# Reading a minibinder interface on a DUF4279 protein

The target is a DUF4279 domain-containing protein from Bacillales, and the sequence used here may represent just one domain. The binding site spans a set of strands and the loops around them, with a mixture of charged, polar and aromatic side chains.

Target sequence: MTIRLEAAVQISGSTFSPLLVEEKTGLLLSRKLEVGGLTTTGPFKGTPSSFGSASLYPPPNLSTSNDVYAELDWIVNELSLHIASIKSSGADDIYIDVAVYYKDQCNFALEPELLRKIAGLKIAFWVSCYEEIVD

The starting design, a 70-residue minibinder, is: QKRPLTQLEQMQKFVRENHNVPYDAPKKRSELTEEELSGDAENAPPRSLRELFLFGTDEEIEEIERRRNQ

Structure prediction before any mutation:
Amino acid sequence: MTIRLEAAVQISGSTFSPLLVEEKTGLLLSRKLEVGGLTTTGPFKGTPSSFGSASLYPPPNLSTSNDVYAELDWIVNELSLHIASIKSSGADDIYIDVAVYYKDQCNFALEPELLRKIAGLKIAFWVSCYEEIVD
Amino acid sequence: QKRPLTQLEQMQKFVRENHNVPYDAPKKRSELTEEELSGDAENAPPRSLRELFLFGTDEEIEEIERRRNQ
Repeated sequence: MTIRLEAAVQISGSTFSPLLVEEKTGLLLSRKLEVGGLTTTGPFKGTPSSFGSASLYPPPNLSTSNDVYAELDWIVNELSLHIASIKSSGADDIYIDVAVYYKDQCNFALEPELLRKIAGLKIAFWVSCYEEIVD
Repeated sequence: QKRPLTQLEQMQKFVRENHNVPYDAPKKRSELTEEELSGDAENAPPRSLRELFLFGTDEEIEEIERRRNQ
């Protein structure tokens, strides 16, 4: 059984500007909220936000890759290139957010070079494992 | 002499307190429509507790809190 591993970065900060990150780095962020921005749902809807927030998702073509680690590799490499710019844009709460979808066993391995890169980022690494139930 | 939590602190608390609460798996990105993949907050379902807290429906948020209290 092949697992599916999806990776993203969750970014926030009391002075964080997703737009500034996009300008500095050329990254395309998702789920963007600027300081002072409004949301239409959630507990703060209609109230100007006192913080910024965004997610970084891999390019959609990686979601169909035969390489289980393609999304995670992309995320780690992009963070390695841009983490300083992200932090200088006001981000102070950054973590890699991994979702693993599995049947039967949740087996995956992180190679030493990848682990070294993740550790060098000095950010949290979160894993959520979701069992797929067969009909 | 406790001060009220800021919005950021409230979101961070929600994420920290609920990260081990079982809830329904997000739809895999490989299964999303092009519209859902557009990256707009309004067009895609939440895919993390942070996104759920900020962009989820009241029912979705209440369900997580209900499961935490079981």

Every structure and binding change described here is computed, and none is measured. Each design is made from the best so far, called the parent, and compared with it. Mutations are always in the binder and carry forward only when a design becomes the new parent.

## The helices and the target's Arg31

We begin with glutamate 51 to arginine, in helix 2. The glutamate forms a salt bridge with the target's Arg31 and hydrogen bonds to its Ser55 and Tyr57. Predicted affinity falls. The new arginine cannot be placed with confidence, so its contacts are unknown, but a positive charge facing Arg31 is a likely problem.

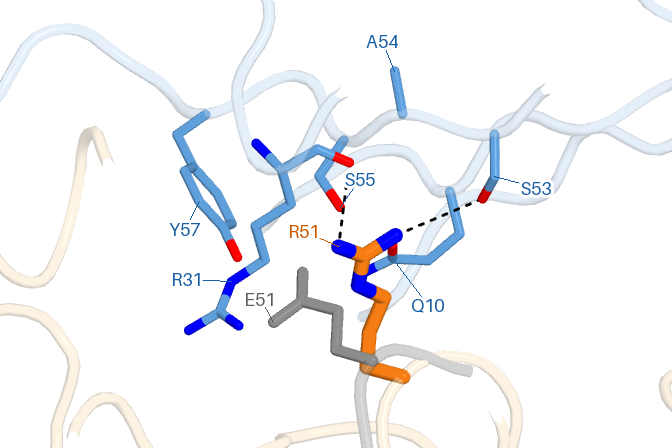
Glutamate 51 to arginine near the target's Arg31, Ser55 and Tyr57, with the old side chain gray, the new one orange and target residues blue. Dashes in these pictures mark polar contacts in a single prediction; a bond that most other predictions lack is treated as absent in the text.

In helix 1, the mutation is glutamine 7 to threonine. Gln7 lies against the target's Phe44 and Phe51 and hydrogen bonds to the backbone of Pro48 and Ser50. The change is predicted to be damaging. Threonine keeps Phe51 and bonds to Ser50 through its own backbone, but it seems too short to reach Phe44 and Pro48.

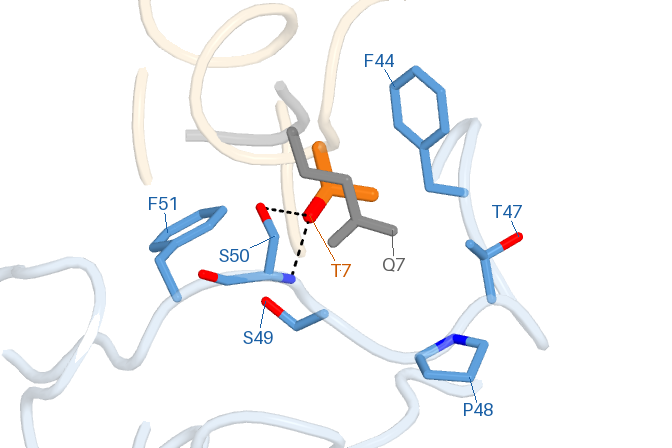
Glutamine 7 to threonine, with the target's Phe44, Pro48, Ser50 and Phe51.

Alanine 44 to aspartate alters a loop residue whose backbone hydrogen bonds to the target's Arg31. It is predicted to be tolerated, with no real change, and the parent stays. Aspartate keeps that bond and adds a salt bridge to Arg31. Such a pair may earn little because both charges give up favorable contact with water.

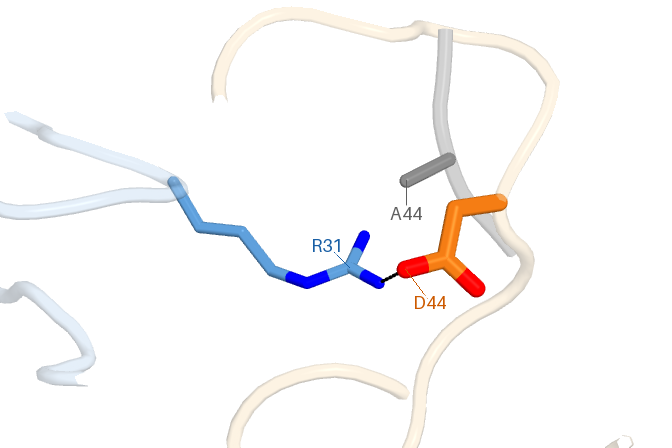
Alanine 44 to aspartate, beside the target's Arg31.

Phenylalanine 55 to tryptophan enlarges a helix 2 ring that rests on the target's Arg31 and Thr39, while its backbone bonds to Thr41. Predicted affinity rises, and this design becomes the parent. Tryptophan retains those contacts and also reaches the target's Leu33, and the binder's Leu54 gains a backbone bond to Thr41. The broader ring probably covers this patch more completely.

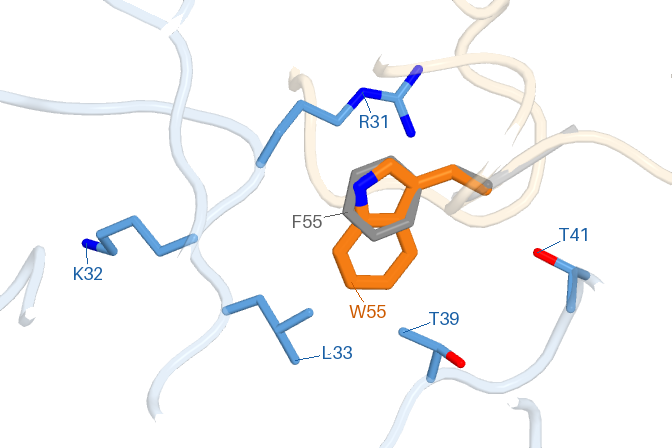
Phenylalanine 55 to tryptophan, among the target's Arg31, Leu33, Thr39 and Thr41.

## The long loop and nearby contacts

Arginine 29 to serine shortens a residue that lies along the target's Glu6 and Tyr57, bonds to the backbone of Pro58, and uses its own backbone to bond to Glu6. The result is a predicted loss. Serine only grazes Glu6, Ser63 and Glu71, which suggests that this acidic region suits a long, positively charged side chain.

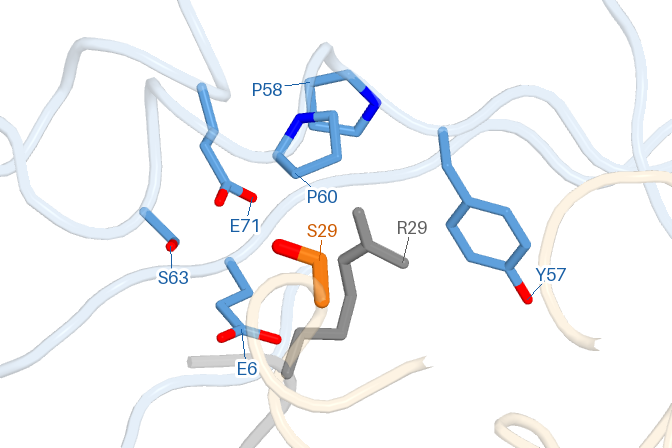
Arginine 29 to serine, with the target's Glu6, Tyr57, Pro58 and Glu71.

One design pairs proline 26 to serine with phenylalanine 53 to leucine. Pro26 sits on the target's Tyr130 and makes a backbone bond to Tyr101, while Phe53 meets the target's Pro43 and Phe44. Together they are predicted to be damaging. Serine touches Tyr101 without the bond or the Tyr130 contact, and leucine keeps only Pro43. Either loss of ring packing could be responsible.

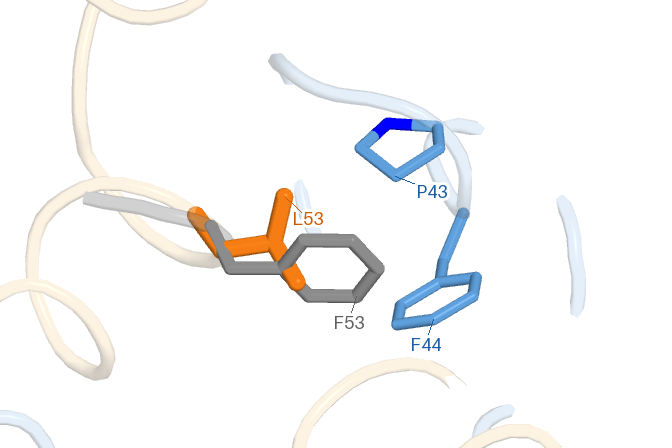
Phenylalanine 53 to leucine, beside the target's Pro43 and Phe44.

Another pairs alanine 41 to glycine with alanine 44 to glutamine. In the current parent, Ala41 has no consistent target contact, and Ala44 bonds through its backbone to the target's Arg31. The pair is predicted to be advantageous, and both mutations enter the parent. Both positions now make backbone bonds to Arg31, as does the binder's Asp40, and the binder's Ser30 gains one to the target's Glu6. Glycine's flexibility may let the loop settle closer, though neither mutation is tested alone.

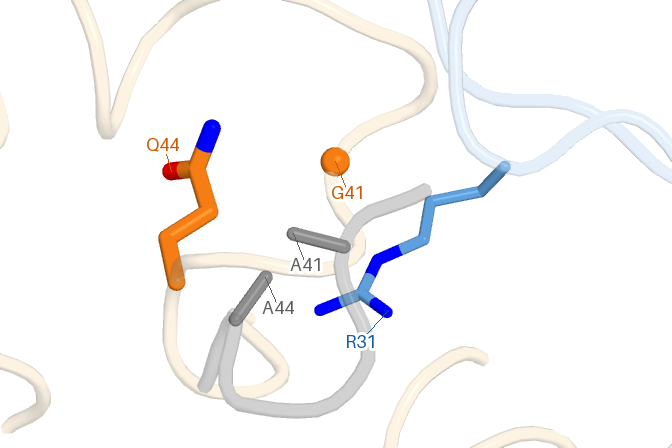
Alanine 44 to glutamine and alanine 41 to glycine, around the target's Arg31.

Glutamine 10 to glycine comes with arginine 29 to leucine. The binder's Gln10 rests on the target's Phe44, and Arg29 now has a salt bridge to Glu71 alongside its Glu6, Tyr57 and Pro58 contacts. Predicted affinity falls sharply. Glycine makes no lasting contact, while leucine stays against Glu6 and Pro58 but loses Tyr57 and the side-chain polar bonds. That echoes the serine result, although glycine could also weaken helix 1.

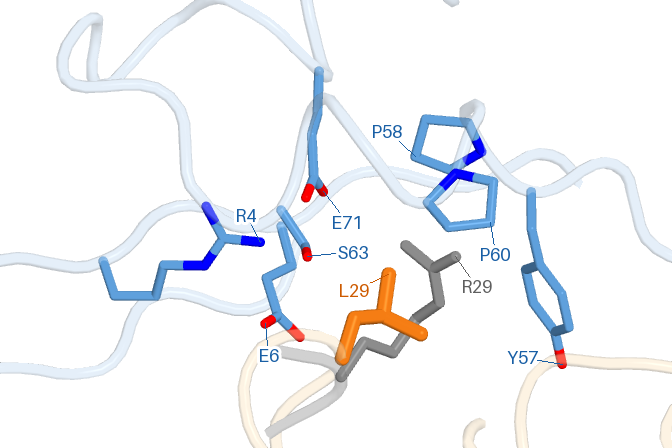
Arginine 29 to leucine, with the target's Glu6, Tyr57, Pro58 and Glu71.

Lysine 27 to tryptophan replaces a loop residue that only brushes the target's Tyr101. A large predicted loss follows. Tryptophan finds no stable partner, the binder's Pro26 loses Tyr101 and Tyr130, and its Lys28 leaves the target's Arg4. The effect is probably indirect, through a change in the loop's shape.

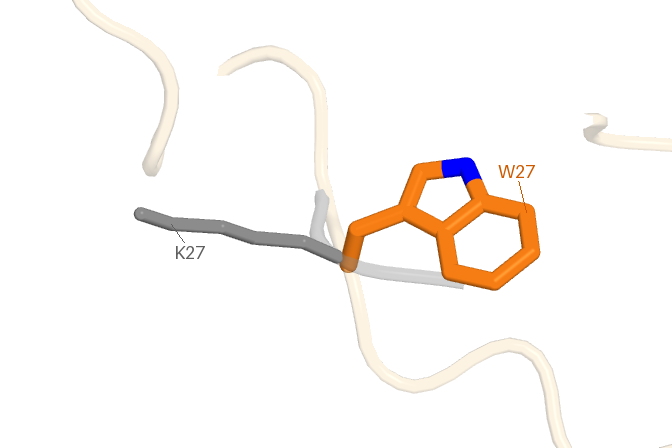
Lysine 27 to tryptophan, with no target residue near enough to be drawn.

Further along is serine 30 to tyrosine. The binder's Ser30 touches the target's Ser63 and makes a backbone bond to Glu6. This mutation is predicted to be damaging. Tyrosine keeps the Glu6 bond and trades Ser63 for packing on Arg4 and a hydrogen bond to Glu132. These contacts look reasonable and do not explain the result.

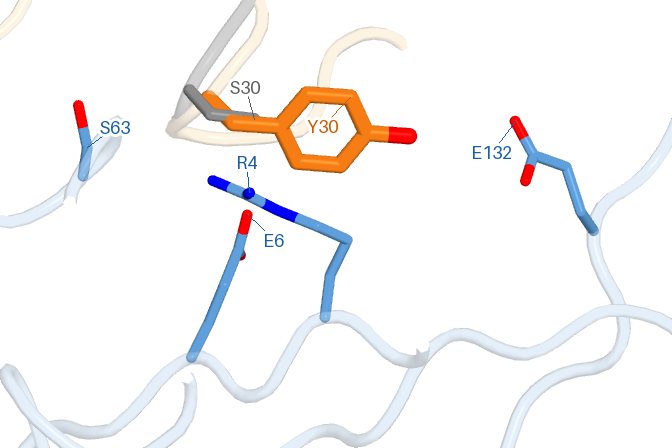
Serine 30 to tyrosine, with the target's Arg4, Glu6, Ser63 and Glu132.

Arginine 47 to glycine removes a side chain that forms a salt bridge with the target's Glu6 and lies against Tyr57. Affinity is predicted to fall. Glycine holds no persistent contact, and the binder's Arg29 and Leu37 lose their hold on the target's Pro58 and Pro60, respectively. Arg47 appears both to complement Glu6 and to steady the loop.

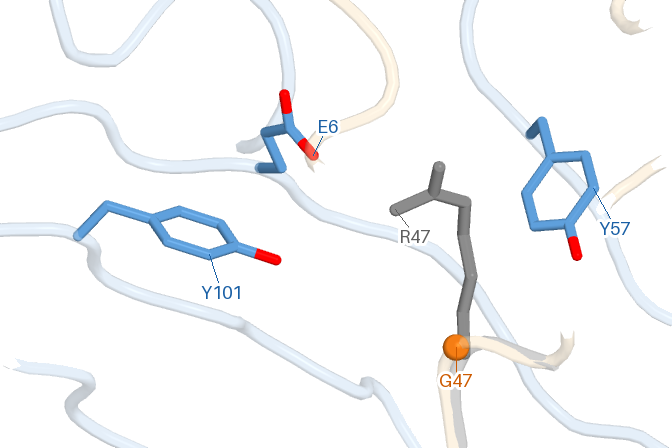
Arginine 47 to glycine, near the target's Glu6, Tyr57 and Tyr101.

## Helix 2 on the strands, and the helix 1 contact

Arginine 50 to glutamine changes a helix 2 residue that, in this parent, lies on the target's Gln10 and Tyr95, hydrogen bonds to Ser12, and pairs with Asp93. The design shows a predicted gain and becomes the parent. Glutamine bonds instead to the target's Ser53 and the backbone of Ile11, and the binder's Ser48 gains a bond to the target's Gln10. A shorter, neutral amide may fit these strands well enough to outweigh the lost salt bridge.

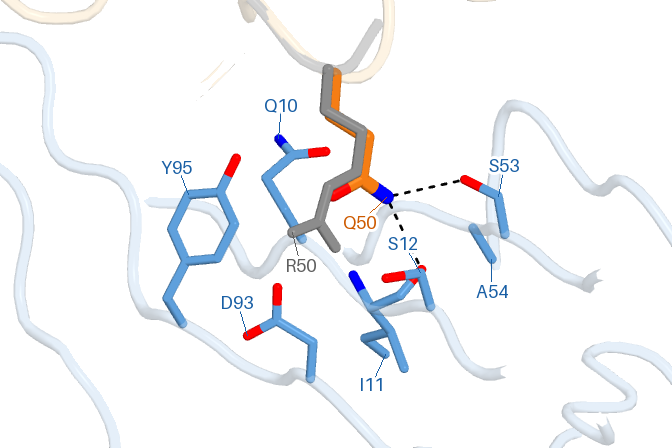
Arginine 50 to glutamine, with the target's Gln10, Ile11, Ser53, Asp93 and Tyr95.

Glutamine 50 to asparagine is combined with leucine 54 to phenylalanine. Gln50 bonds to the target's Ile11 and Ser53, while Leu54 packs against Leu33 and Phe51 and makes a backbone bond to Thr41. The combination is predicted to be severely damaging. Asparagine shifts to the target's Gln10 and Tyr95. Phenylalanine adds Thr39, but the binder's Trp55 loses Leu33. The shorter amide may fall short of its partners, or the new ring may crowd the tryptophan; this design cannot separate the two.

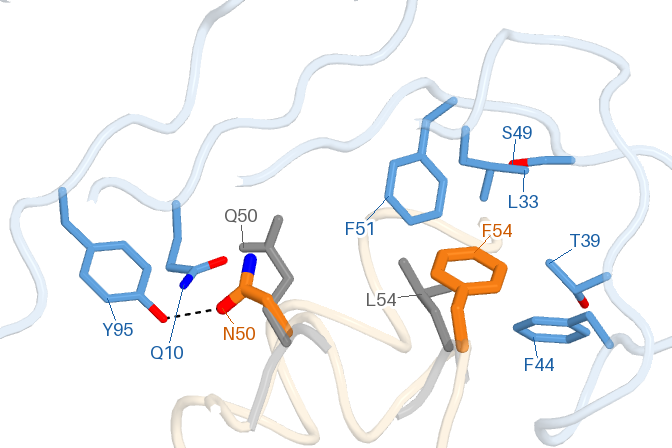
Leucine 54 to phenylalanine and glutamine 50 to asparagine, with the target's Gln10, Leu33, Thr39, Phe51 and Tyr95.

Glutamine 7 to leucine accompanies leucine 37 to methionine. Gln7 packs on the target's Phe44, Ser49 and Phe51 and bonds to the backbone of Pro48 and Ser50; Leu37 touches the target's Pro60. Predicted affinity drops. Methionine keeps Pro60, and the new leucine keeps both phenylalanines but cannot make the side-chain hydrogen bonds. As with threonine, losing the glutamine amide is a plausible cause, although methionine may contribute.

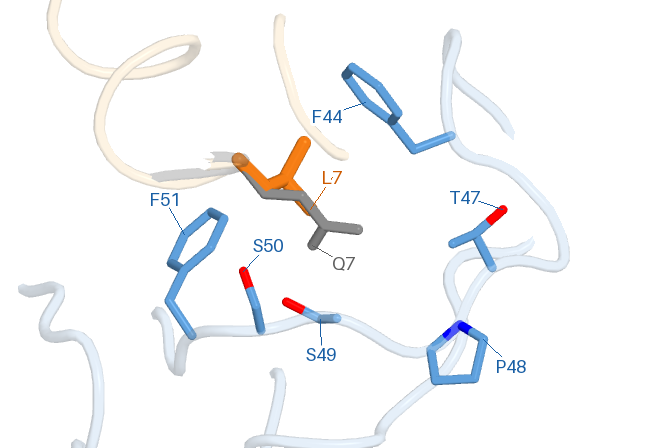
Glutamine 7 to leucine, with the target's Phe44, Pro48, Ser50 and Phe51.

Glutamine 50 to leucine puts a nonpolar group in place of the amide that bonds to the target's Ile11 and Ser53. The outcome is a predicted loss. Leucine only skims the target's Gln10, Ser12, Ser53 and Tyr95. Since both arginine and leucine trail glutamine, the position seems to need the right reach as well as polarity.

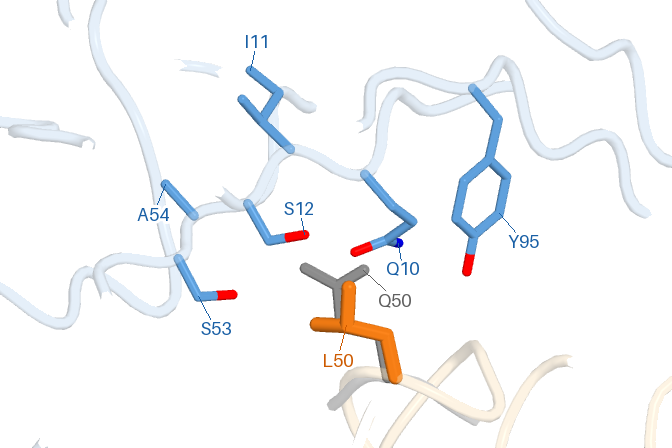
Glutamine 50 to leucine, with the target's Gln10, Ile11, Ser12, Ser53 and Tyr95.

## Loop positions and the edge of the site

Arginine 29 to isoleucine revisits the residue that engages the target's Glu6, Tyr57, Pro58 and Glu71. Predicted affinity falls steeply. Isoleucine hardly reaches Glu6, and the binder's Asp40 loses contacts with the target's Ser30 and Arg31. Like serine and leucine, it lacks arginine's length and charge, and its branching near the backbone may further disturb the loop.

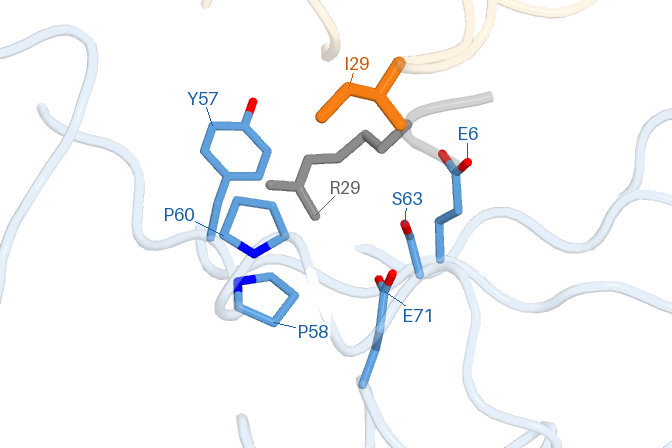
Arginine 29 to isoleucine, with the target's Glu6, Tyr57, Pro58 and Glu71.

Tyrosine 23 to leucine is paired with isoleucine 61 to leucine, in helix 3. Tyr23 only brushes the target's Tyr130, and Ile61 sits lightly by its Gly42 and Pro43. The pair is predicted to be tolerated, leaving affinity about level and the parent unchanged. Both leucines make the same faint contacts, so these positions probably contribute little.

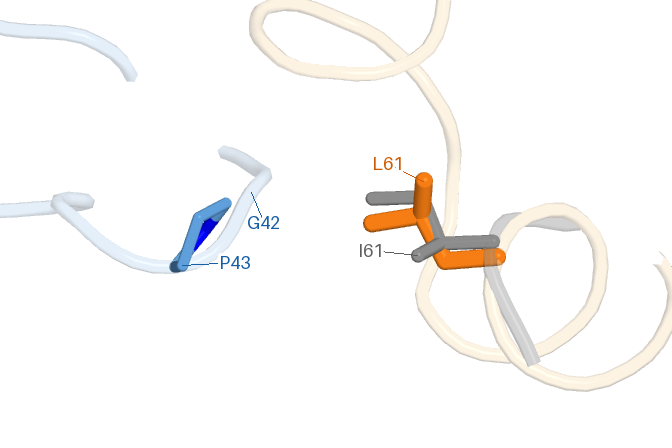
Isoleucine 61 to leucine, beside the target's Gly42 and Pro43.

Glycine 41 to valine adds a side chain where the backbone bonds to the target's Arg31. It is predicted to be damaging. Valine keeps that bond and packs on the target's Ser30 and Tyr57, but the binder's Asp40 loses its backbone bonds with Arg31. The added bulk likely pushes its neighbor out of place.

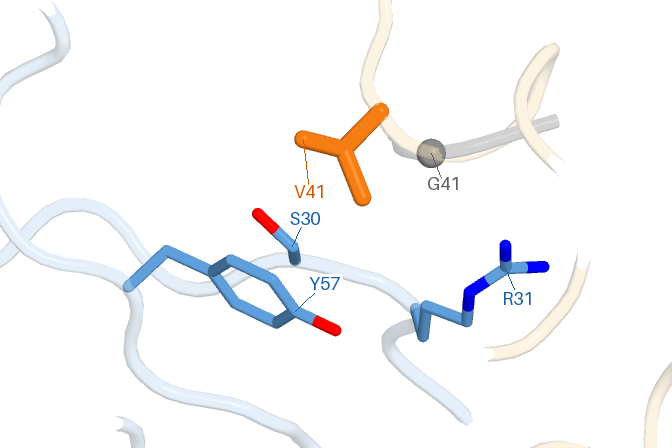
Glycine 41 to valine, with the target's Ser30, Arg31 and Tyr57.

Lysine 27 to leucine comes with glycine 56 to asparagine. Lys27 grazes the target's Tyr101, and the backbone of Gly56 bonds to Thr41. The design suffers a large predicted loss. Leucine barely meets Glu6 and Tyr101, asparagine's backbone bonds to the target's Gly42 instead, and the binder's Trp55 loses Leu33. A reshaped turn after helix 2 could be responsible, but so could the loss of Lys27, given the tryptophan result there.

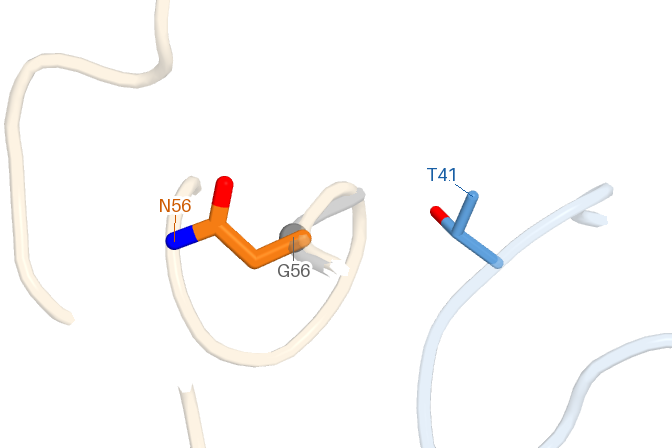
Glycine 56 to asparagine, next to the target's Thr41.

## The interface as a whole

The best design carries alanine 41 to glycine, alanine 44 to glutamine, arginine 50 to glutamine and phenylalanine 55 to tryptophan. Its interface is modelled with confidence, and its predicted binding is far better than the starting design's.

Final sequence: QKRPLTQLEQMQKFVRENHNVPYDAPKKRSELTEEELSGDGENQPPRSLQELFLWGTDEEIEEIERRRNQ

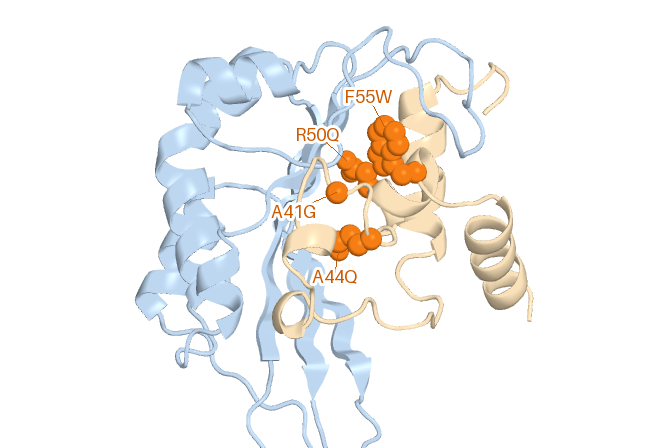
The final complex, with the target pale blue, the binder pale orange and side chains that differ from the start as orange spheres.

The predictions favor long, positive side chains at binder positions 29 and 47, facing the target's acidic Glu6 region and Tyr57. At the target's Arg31, they favor glutamate at binder position 51 and a close backbone approach, with glycine at 41 alongside glutamine at 44. Tryptophan at 55 suits the patch formed by Arg31, Leu33 and Thr39. Glutamine is preferred at 7 and 50, where its amide reaches the target's backbone.

The same predictions argue against a positive charge at 51, short or nonpolar replacements at 7, 29 and 50, loss of the side chain at 47, and bulk at 30 or 41. Lys27 is best kept despite its slight contact. So are Gln10, Pro26, Phe53, Leu54 and Gly56, though the evidence for these binder residues comes only from paired mutations. Throughout, an added contact is worth seeking only if the neighboring residues keep their own.